The target was a chemotaxis phosphatase CheX-like domain-containing protein from Micrococcales.

Target sequence: MQLLSDDVAAIVQEVWSSMLGLDIEPIGETEGVTGQAIAGSVGVTGASDCLIALEMTVDTAKLVGATMFMMGLDEVSMGDVTDAVGELTNMIGGNIKSLLPEPSTLSLPVVAQGEPPTMKVIGGETILAQGFACGDGRVSVTVWNRQVK

Starting nanobody (VHH), numbered sequentially along the chain: EVQLVESGGGVVQPGGSLRLSCAASGFTFSSYAMHWVRQAPGKGPEWVSSIFGLRGRTLYADSVKGRFTISRDNSKNTLYLQMNSLRPEDTALYYCARTDLGFIPLNGGELKADYSSQGTLVTVSS

Computed backbone of the complex, before any changes:
Amino acid sequence: MQLLSDDVAAIVQEVWSSMLGLDIEPIGETEGVTGQAIAGSVGVTGASDCLIALEMTVDTAKLVGATMFMMGLDEVSMGDVTDAVGELTNMIGGNIKSLLPEPSTLSLPVVAQGEPPTMKVIGGETILAQGFACGDGRVSVTVWNRQVK
Amino acid sequence: EVQLVESGGGVVQPGGSLRLSCAASGFTFSSYAMHWVRQAPGKGPEWVSSIFGLRGRTLYADSVKGRFTISRDNSKNTLYLQMNSLRPEDTALYYCARTDLGFIPLNGGELKADYSSQGTLVTVSS
């Protein structure tokens, strides 16, 4: 089975709607977010072997955390933001995994903050990269084939 | 196929307790937020509580905060609701639901579960 950008876009839109009650729109294959960002990643291993990363600007992540946990923006800690990005990465990863050959397992998310690009797969190749707009914010999802020798 | 099967309803006196369970199958349970929703006779659905898949963060409607506890066991694909200090106004059909957070409690929003269980009746009466 092949993973398509439209599949990833549909998954992200459903997760945003279902978890956040927010609209998010695909805006094509853009370079990742700029400025300070936070990213979550999960691996799929087994019959499928890939890495999935969700990246967004810190301000977007704060809005996500506040929305997801029903908090005020002034109340959101970076711990809350980390939890929210982790939860979204877990949800997106699980939905993508459901489209991939079984049996496979989903790893626990790893969350990192820094300047983009925050992640790169050694020896792998990019399967897809999809950009999104959420209000004025930017989000990206990247999937790499992991190739282990 | 996705299935959600709940149990644990019954009749209890005010101040009593009940524990509801919801067995899930057909999807990666740990990747989904799970919800309890209730519907009192003649009223629309009311969101009760939610729990996230990864770190188990919880959210509660104000009407149940401090009395109800949502939990999950991802190794058993099971969602729970411990209901304590029950009141007659807690009488409702209770069901579990997956993934619909288009229902935002502060807005009194419509429930939009993509999958939900049939429901188990909780009756609180003297």

All structures and outcomes here were predicted by a model, and none was tested experimentally.

The first candidate, Y32->H + R55->F + L101->I, was predicted to bind worse than the starting design. In the binder's CDR1, Y32 had hydrogen-bonded to target N95, and in CDR2, R55 had formed a salt bridge with target D83. L101, in CDR3, had only grazed target S18. The model could not place the altered binder with confidence. Phenylalanine cannot form a salt bridge, but any of the substitutions could have contributed.

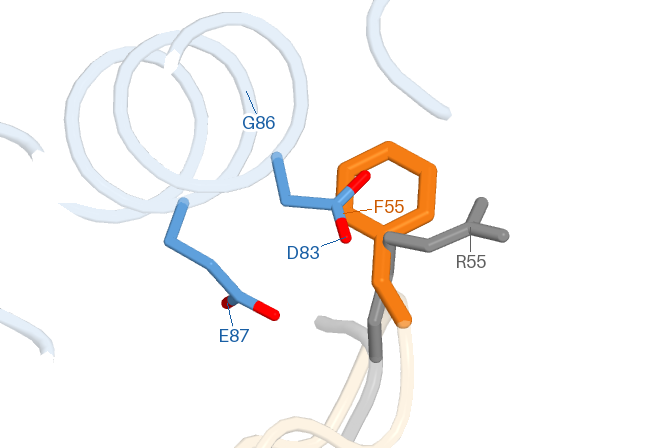
R55->F near target D83, G86 and E87, with the old side chain in gray, the new one in orange and target residues in blue. Throughout, dashed lines are the polar contacts of just the one model drawn; the text goes by what most predictions agree on, which may be fewer bonds.

S31->L, in CDR1, was disfavored by the calculation relative to the start. The serine had hydrogen-bonded to the backbone of target N90. Leucine has no polar side-chain group to do this, which may be why no reliable binding arrangement emerged.

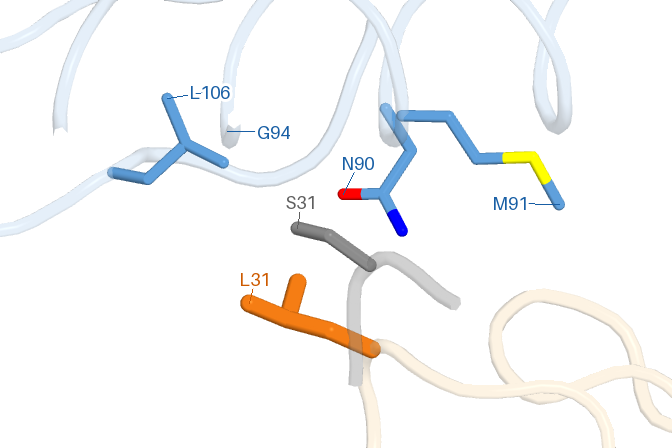
S31->L with target N90, M91, G94 and L106.

With R57->N in CDR2, the nanobody was expected to be a weaker binder than the start. The arginine had lain against target F69 and formed salt bridges with target D80 and D83. The new complex was uncertain, but a short, neutral asparagine probably could not engage both the aromatic ring and the acidic patch.

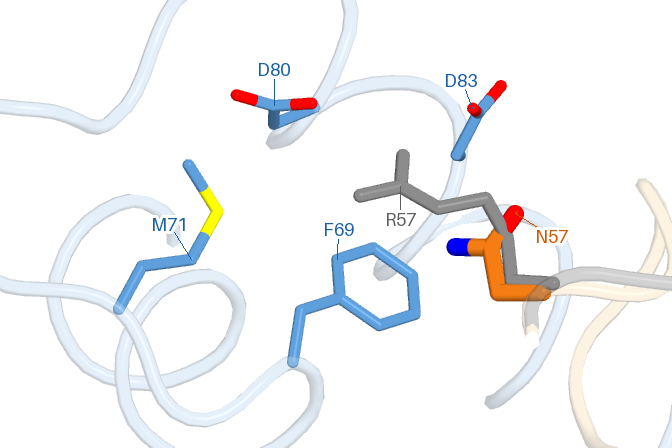
R57->N laid onto the earlier design's pose, with target F69, M71, D80 and D83.

S30->L + L59->E was less likely to bind than the start, by the model. Binder S30 had bonded to target N90 through its backbone, while L59, at the end of CDR2, had rested on target F69 and M70. No dependable placement was found. A charge beside those hydrophobic residues was a plausible cost, although it was not tested alone.

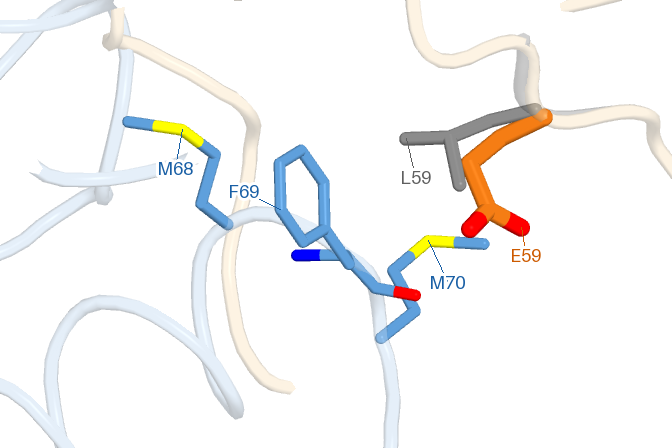
L59->E superimposed on the earlier design's pose, with target M68, F69 and M70.

The calculation disfavored S30->T + L54->I + R57->Q, so the start remained the best design so far. In CDR2, L54 had fitted against target G86, E87, N90 and P109. Isoleucine branches closer to the backbone and may have suited that surface poorly, while glutamine removed the charge facing target D80 and D83. The structure was too uncertain to separate these effects from that of the threonine.

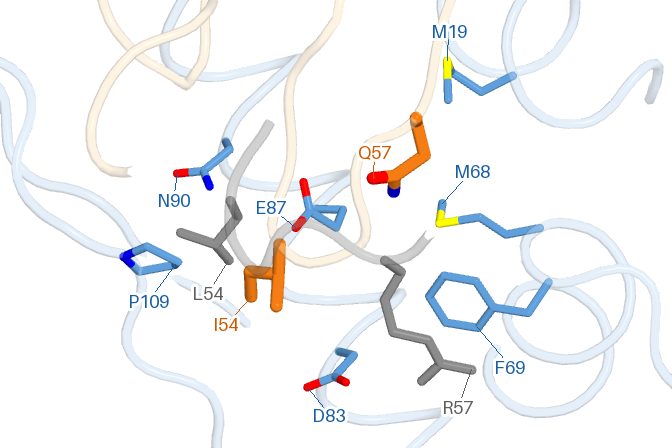
L54->I + R57->Q with target M19, M68, F69, D83, E87, N90 and P109.

G53->A, in CDR2, was predicted to bind better and became the best design so far. The glycine backbone had hydrogen-bonded to target E87, which alanine only brushed, and the backbone bond from binder R55 to E87 also disappeared. A backbone bond to target N90 passed from binder S30 to S31, while binder R57 and T99 gained packing with target D83 and S18, respectively. The methyl group may have helped by adjusting the loop's shape, since its own contacts did not explain the gain.

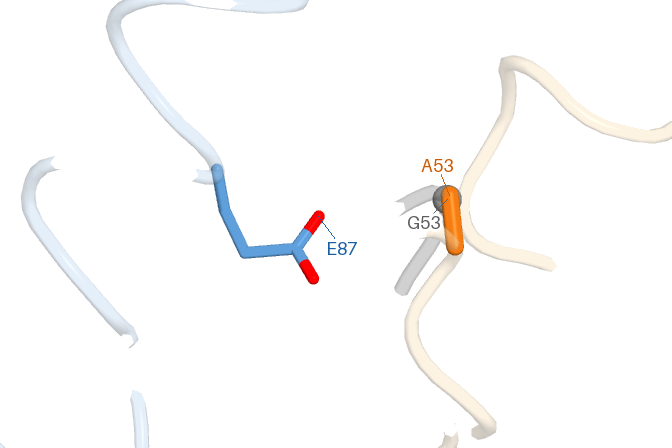
G53->A beside target E87.

A53->V + R55->N was predicted to bind far more weakly than the A53 design. Binder R55 had supplied both packing and a salt bridge at target D83, and asparagine lacks its reach and charge. Valine may also have crowded the loop near target E87. With no trustworthy complex, neither explanation could be singled out.

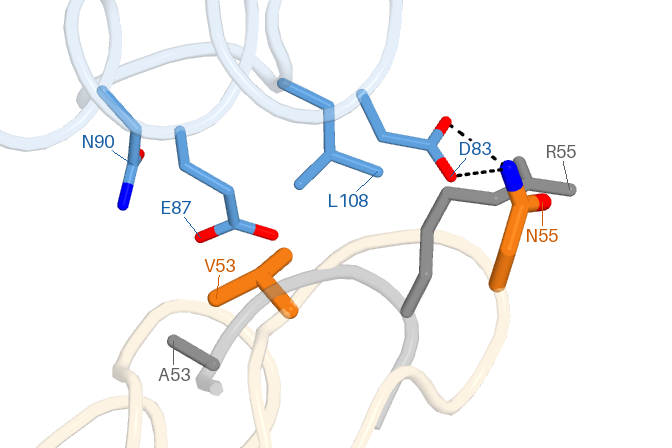
A53->V + R55->N with target D83, E87, N90 and L108.

F52->Y + I104->N was favored by the calculation, and both substitutions were carried forward with A53. In CDR2, tyrosine kept the ring's contacts with target M68, F69 and E87 and added a hydrogen bond to the M68 backbone. In CDR3, I104 had made no consistent contact, whereas asparagine lay against target M19, bonded to its backbone and formed a main-chain bond with target S18. The binder shifted, gaining backbone bonds from its R55 to target E87 and from its D100 to target N95. Pairing with the target's exposed backbone probably contributed to the gain.

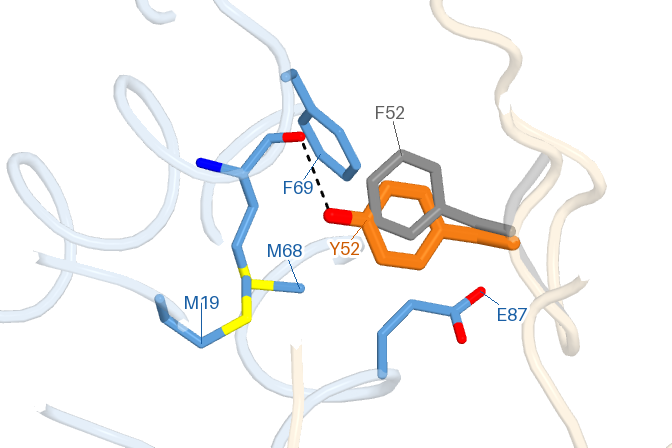
F52->Y with target M19, M68, F69 and E87.

Against this new best design so far, Y52->H + D100->N was expected to be a much weaker binder. The model no longer settled on a binding mode. Histidine probably could not reproduce tyrosine's fit against target M68 and F69. Binder D100 had bonded to target N95 through its backbone, so the role of its side chain was unclear.

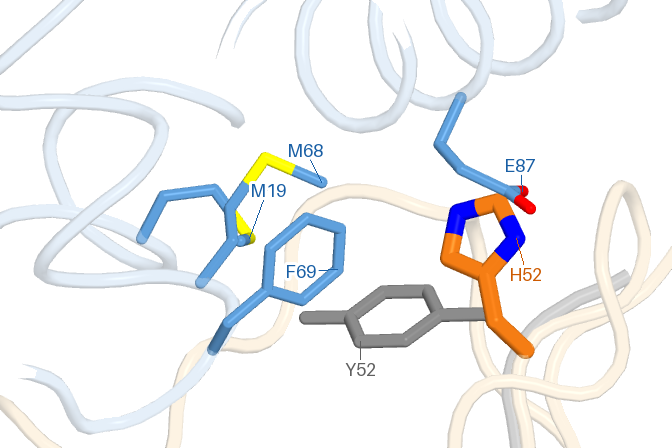
Y52->H laid onto the earlier design's pose, with target M19, M68, F69 and E87.

Y52->H alone was predicted to bind far worse than the best design so far. It too lacked a reliable placement, so this substitution was damaging even with D100 intact. The hydrophobic surface around target M68 and F69 seemed to need a larger, less polar ring than histidine's.

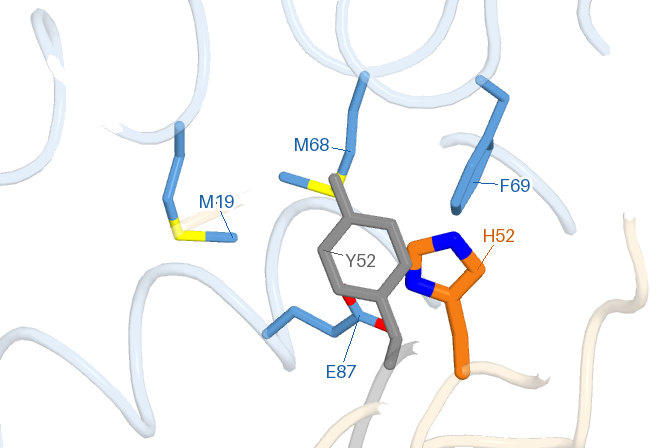
Y52->H with target M19, M68, F69 and E87.

R57->M + L59->W was strongly disfavored by the calculation. Both original side chains had leaned on target F69. Methionine offered no polar replacement for the salt bridges to target D80 and D83, and tryptophan may have been too bulky beside target F69 and M70. The new contacts could not be assigned with confidence.

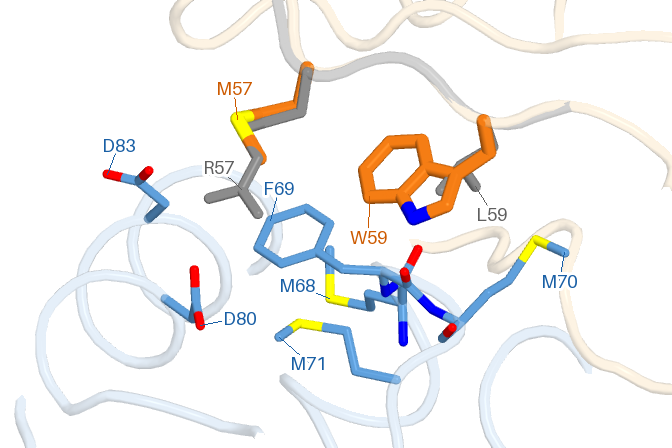
R57->M + L59->W overlaid on the earlier design's pose, with target M68, F69, M70, M71, D80 and D83.

L54->Q made the nanobody much less likely to bind, by the model. Glutamine still met target G86, E87 and P109 and kept the backbone bond to E87. However, it lost leucine's packing against target N90, and binder R55 lost its backbone bond to E87. The large penalty for these modest changes suggested that leucine's shape and nonpolar surface helped seat CDR2 on this helix.

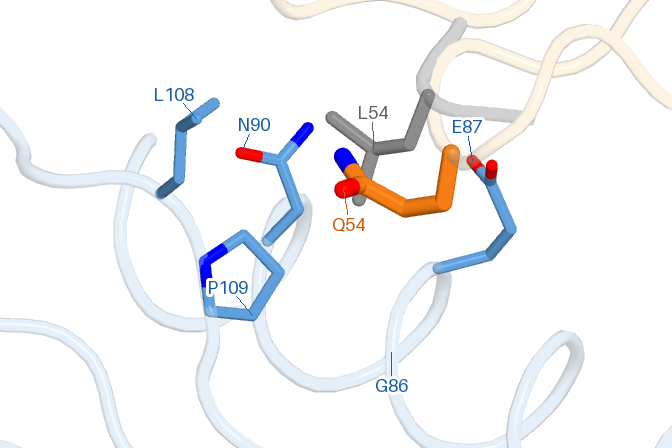
L54->Q with target G86, E87, N90, L108 and P109.

The CDR3 candidate G102->V + F103->H + N107->Y was predicted to bind much more weakly than the best design so far. The original residues had only skimmed the target, mainly from S18 to G21. Valine gained a main-chain bond with target S18 and contact with M19, tyrosine reached target T67, and histidine found no steady partner. Meanwhile, binder W47 lost contact with target M70, and binder D100 and N104 lost their backbone bonds to target N95 and S18. These mixed changes did not clearly explain so large a drop.

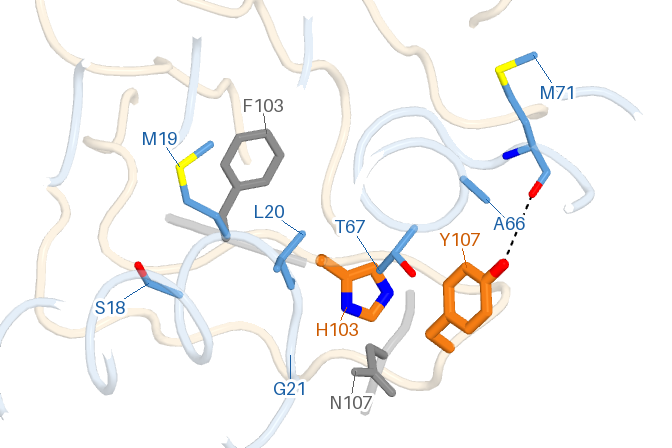
F103->H + N107->Y with target S18, M19, L20, G21, A66, T67 and M71.

L59->Y + K112->L was expected to give a far weaker binder. Its position on the target was unresolved. Binder K112, late in CDR3, had held no consistent contact, so a poor fit of tyrosine against target F69 and M70 was the simpler explanation, though an effect of losing the lysine could not be excluded.

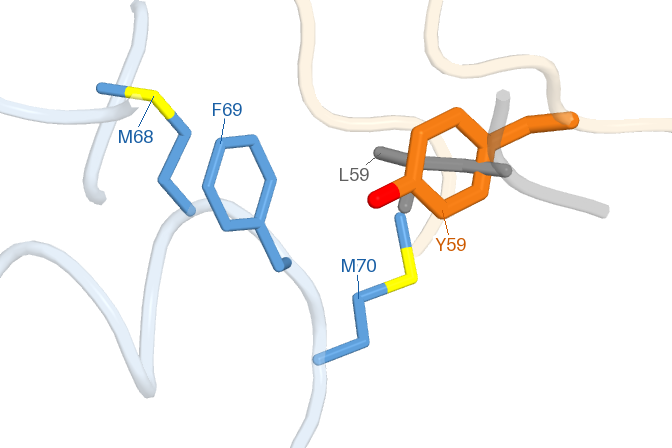
L59->Y with target M68, F69 and M70.

S31->R + R57->H + N107->G was predicted to bind more tightly, and all three joined the best design so far. R31 kept serine's backbone bond to target N90 and added a side-chain bond to it. It also reached the backbone of target L106 and S107 and lay along L106 and L108, a good match for a long hydrogen-bond donor. H57 gave up the salt bridges but stayed against target F69 and hydrogen-bonded to D83, suggesting that a full charge was dispensable here. G107, like the asparagine, made only light contact, while binder N104 gained a bond to the backbone of target T67. No substitution's share was isolated.

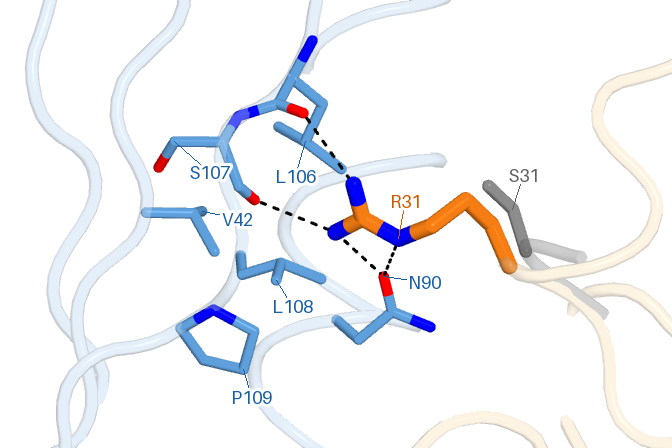
S31->R with target V42, N90, L106, S107, L108 and P109.

The calculation favored L101->F + F103->W over that design, and both were kept. F101 preserved leucine's contacts with target E14, V15 and N95 and extended to I11, whereas W103, like the phenylalanine, only grazed target S18 and M19. Contact between binder W47 and target M70 was lost, as was a salt bridge from binder K112 to target E14. Fuller coverage of the helix by F101 may have outweighed these losses, but W103 could also have contributed.

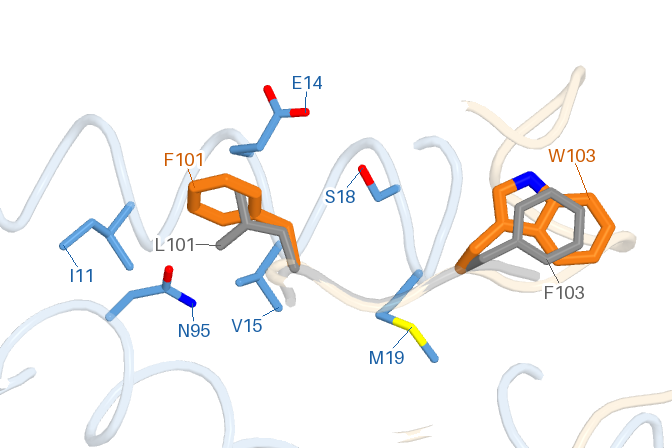
L101->F + F103->W with target I11, E14, V15, S18, M19 and N95.

F101->L + N104->I + L106->R was far less likely to bind than the best design so far, by the model. The binder shifted, and I104 took over the patch at target E14, V15 and N95, leaving L101 only faintly in touch with target N90. The bonds from binder N104 to the backbone of target S18, T67 and M68 vanished. Binder L106 had rested on target M70, but arginine found no stable partner, and binder R31 and L54 also lost contacts. Together, the substitutions appeared to have unseated CDR3.

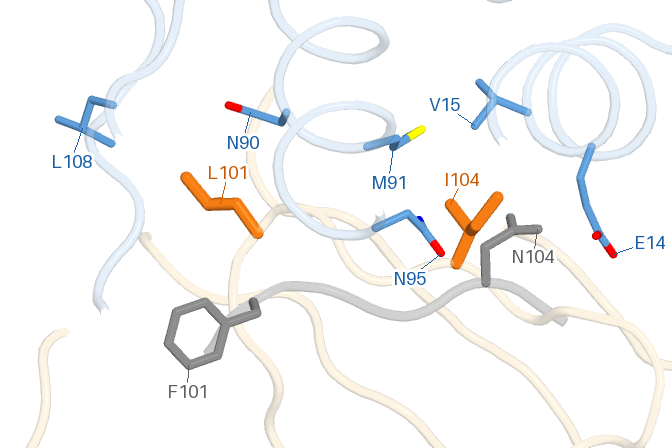
F101->L + N104->I, with the old binder laid onto the new pose, beside target E14, V15, N90, M91, N95 and L108.

Y52->F + H57->R was predicted to bind about as well as the best design so far and was not carried forward. Phenylalanine kept most of the ring packing but lost the bond to the backbone of target M68. Arginine restored the salt bridges to target D80 and D83, and binder L54 gained contact with target G86. Either both reversions were nearly neutral or their effects cancelled.

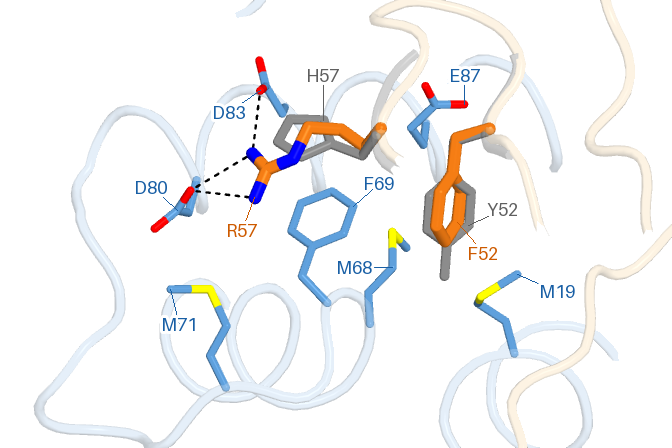
Y52->F + H57->R with target M19, M68, F69, M71, D80, D83 and E87.

The best design overall carried S31->R + F52->Y + G53->A + R57->H + L101->F + F103->W + I104->N + N107->G. It was predicted to bind far better than the start, with a confidently modelled interface.

Final sequence: EVQLVESGGGVVQPGGSLRLSCAASGFTFSRYAMHWVRQAPGKGPEWVSSIYALRGHTLYADSVKGRFTISRDNSKNTLYLQMNSLRPEDTALYYCARTDFGWNPLGGGELKADYSSQGTLVTVSS

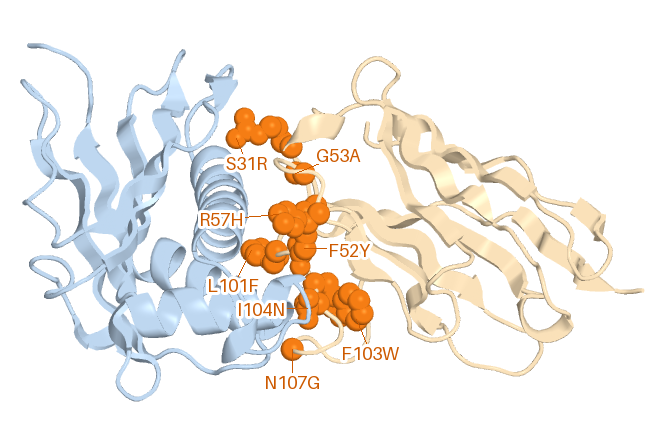
The whole final complex, with the target in pale blue, the binder in pale orange and side chains that differ from the start as orange spheres.

The predictions favored a binder whose CDR2 covered target M68 to M70 and the helix bearing D83, E87 and N90. That meant tyrosine or phenylalanine at binder position 52, alanine at 53, leucine at 54 and 59, and arginine at 55 opposite target D83. Position 57 suited histidine or arginine, each able to engage both target F69 and D83. Evidence from combined substitutions also favored a large hydrophobic residue at 101 over target I11 and V15, leucine at 106 against target M70, and side chains that bonded to exposed target backbone: arginine at 31 for L106 and S107, and asparagine at 104 for T67 and M68. Binder G107 and G108 added main-chain bonds to target G21 and S18.

The clearest things to avoid in the binder, each disfavored on its own, were leucine at 31, histidine at 52, glutamine at 54 and asparagine at 57. Less directly, the predictions argued against removing the charge at 55, placing an acidic or bulky aromatic residue at 59, or giving up the CDR3 combination of F101, N104 and L106.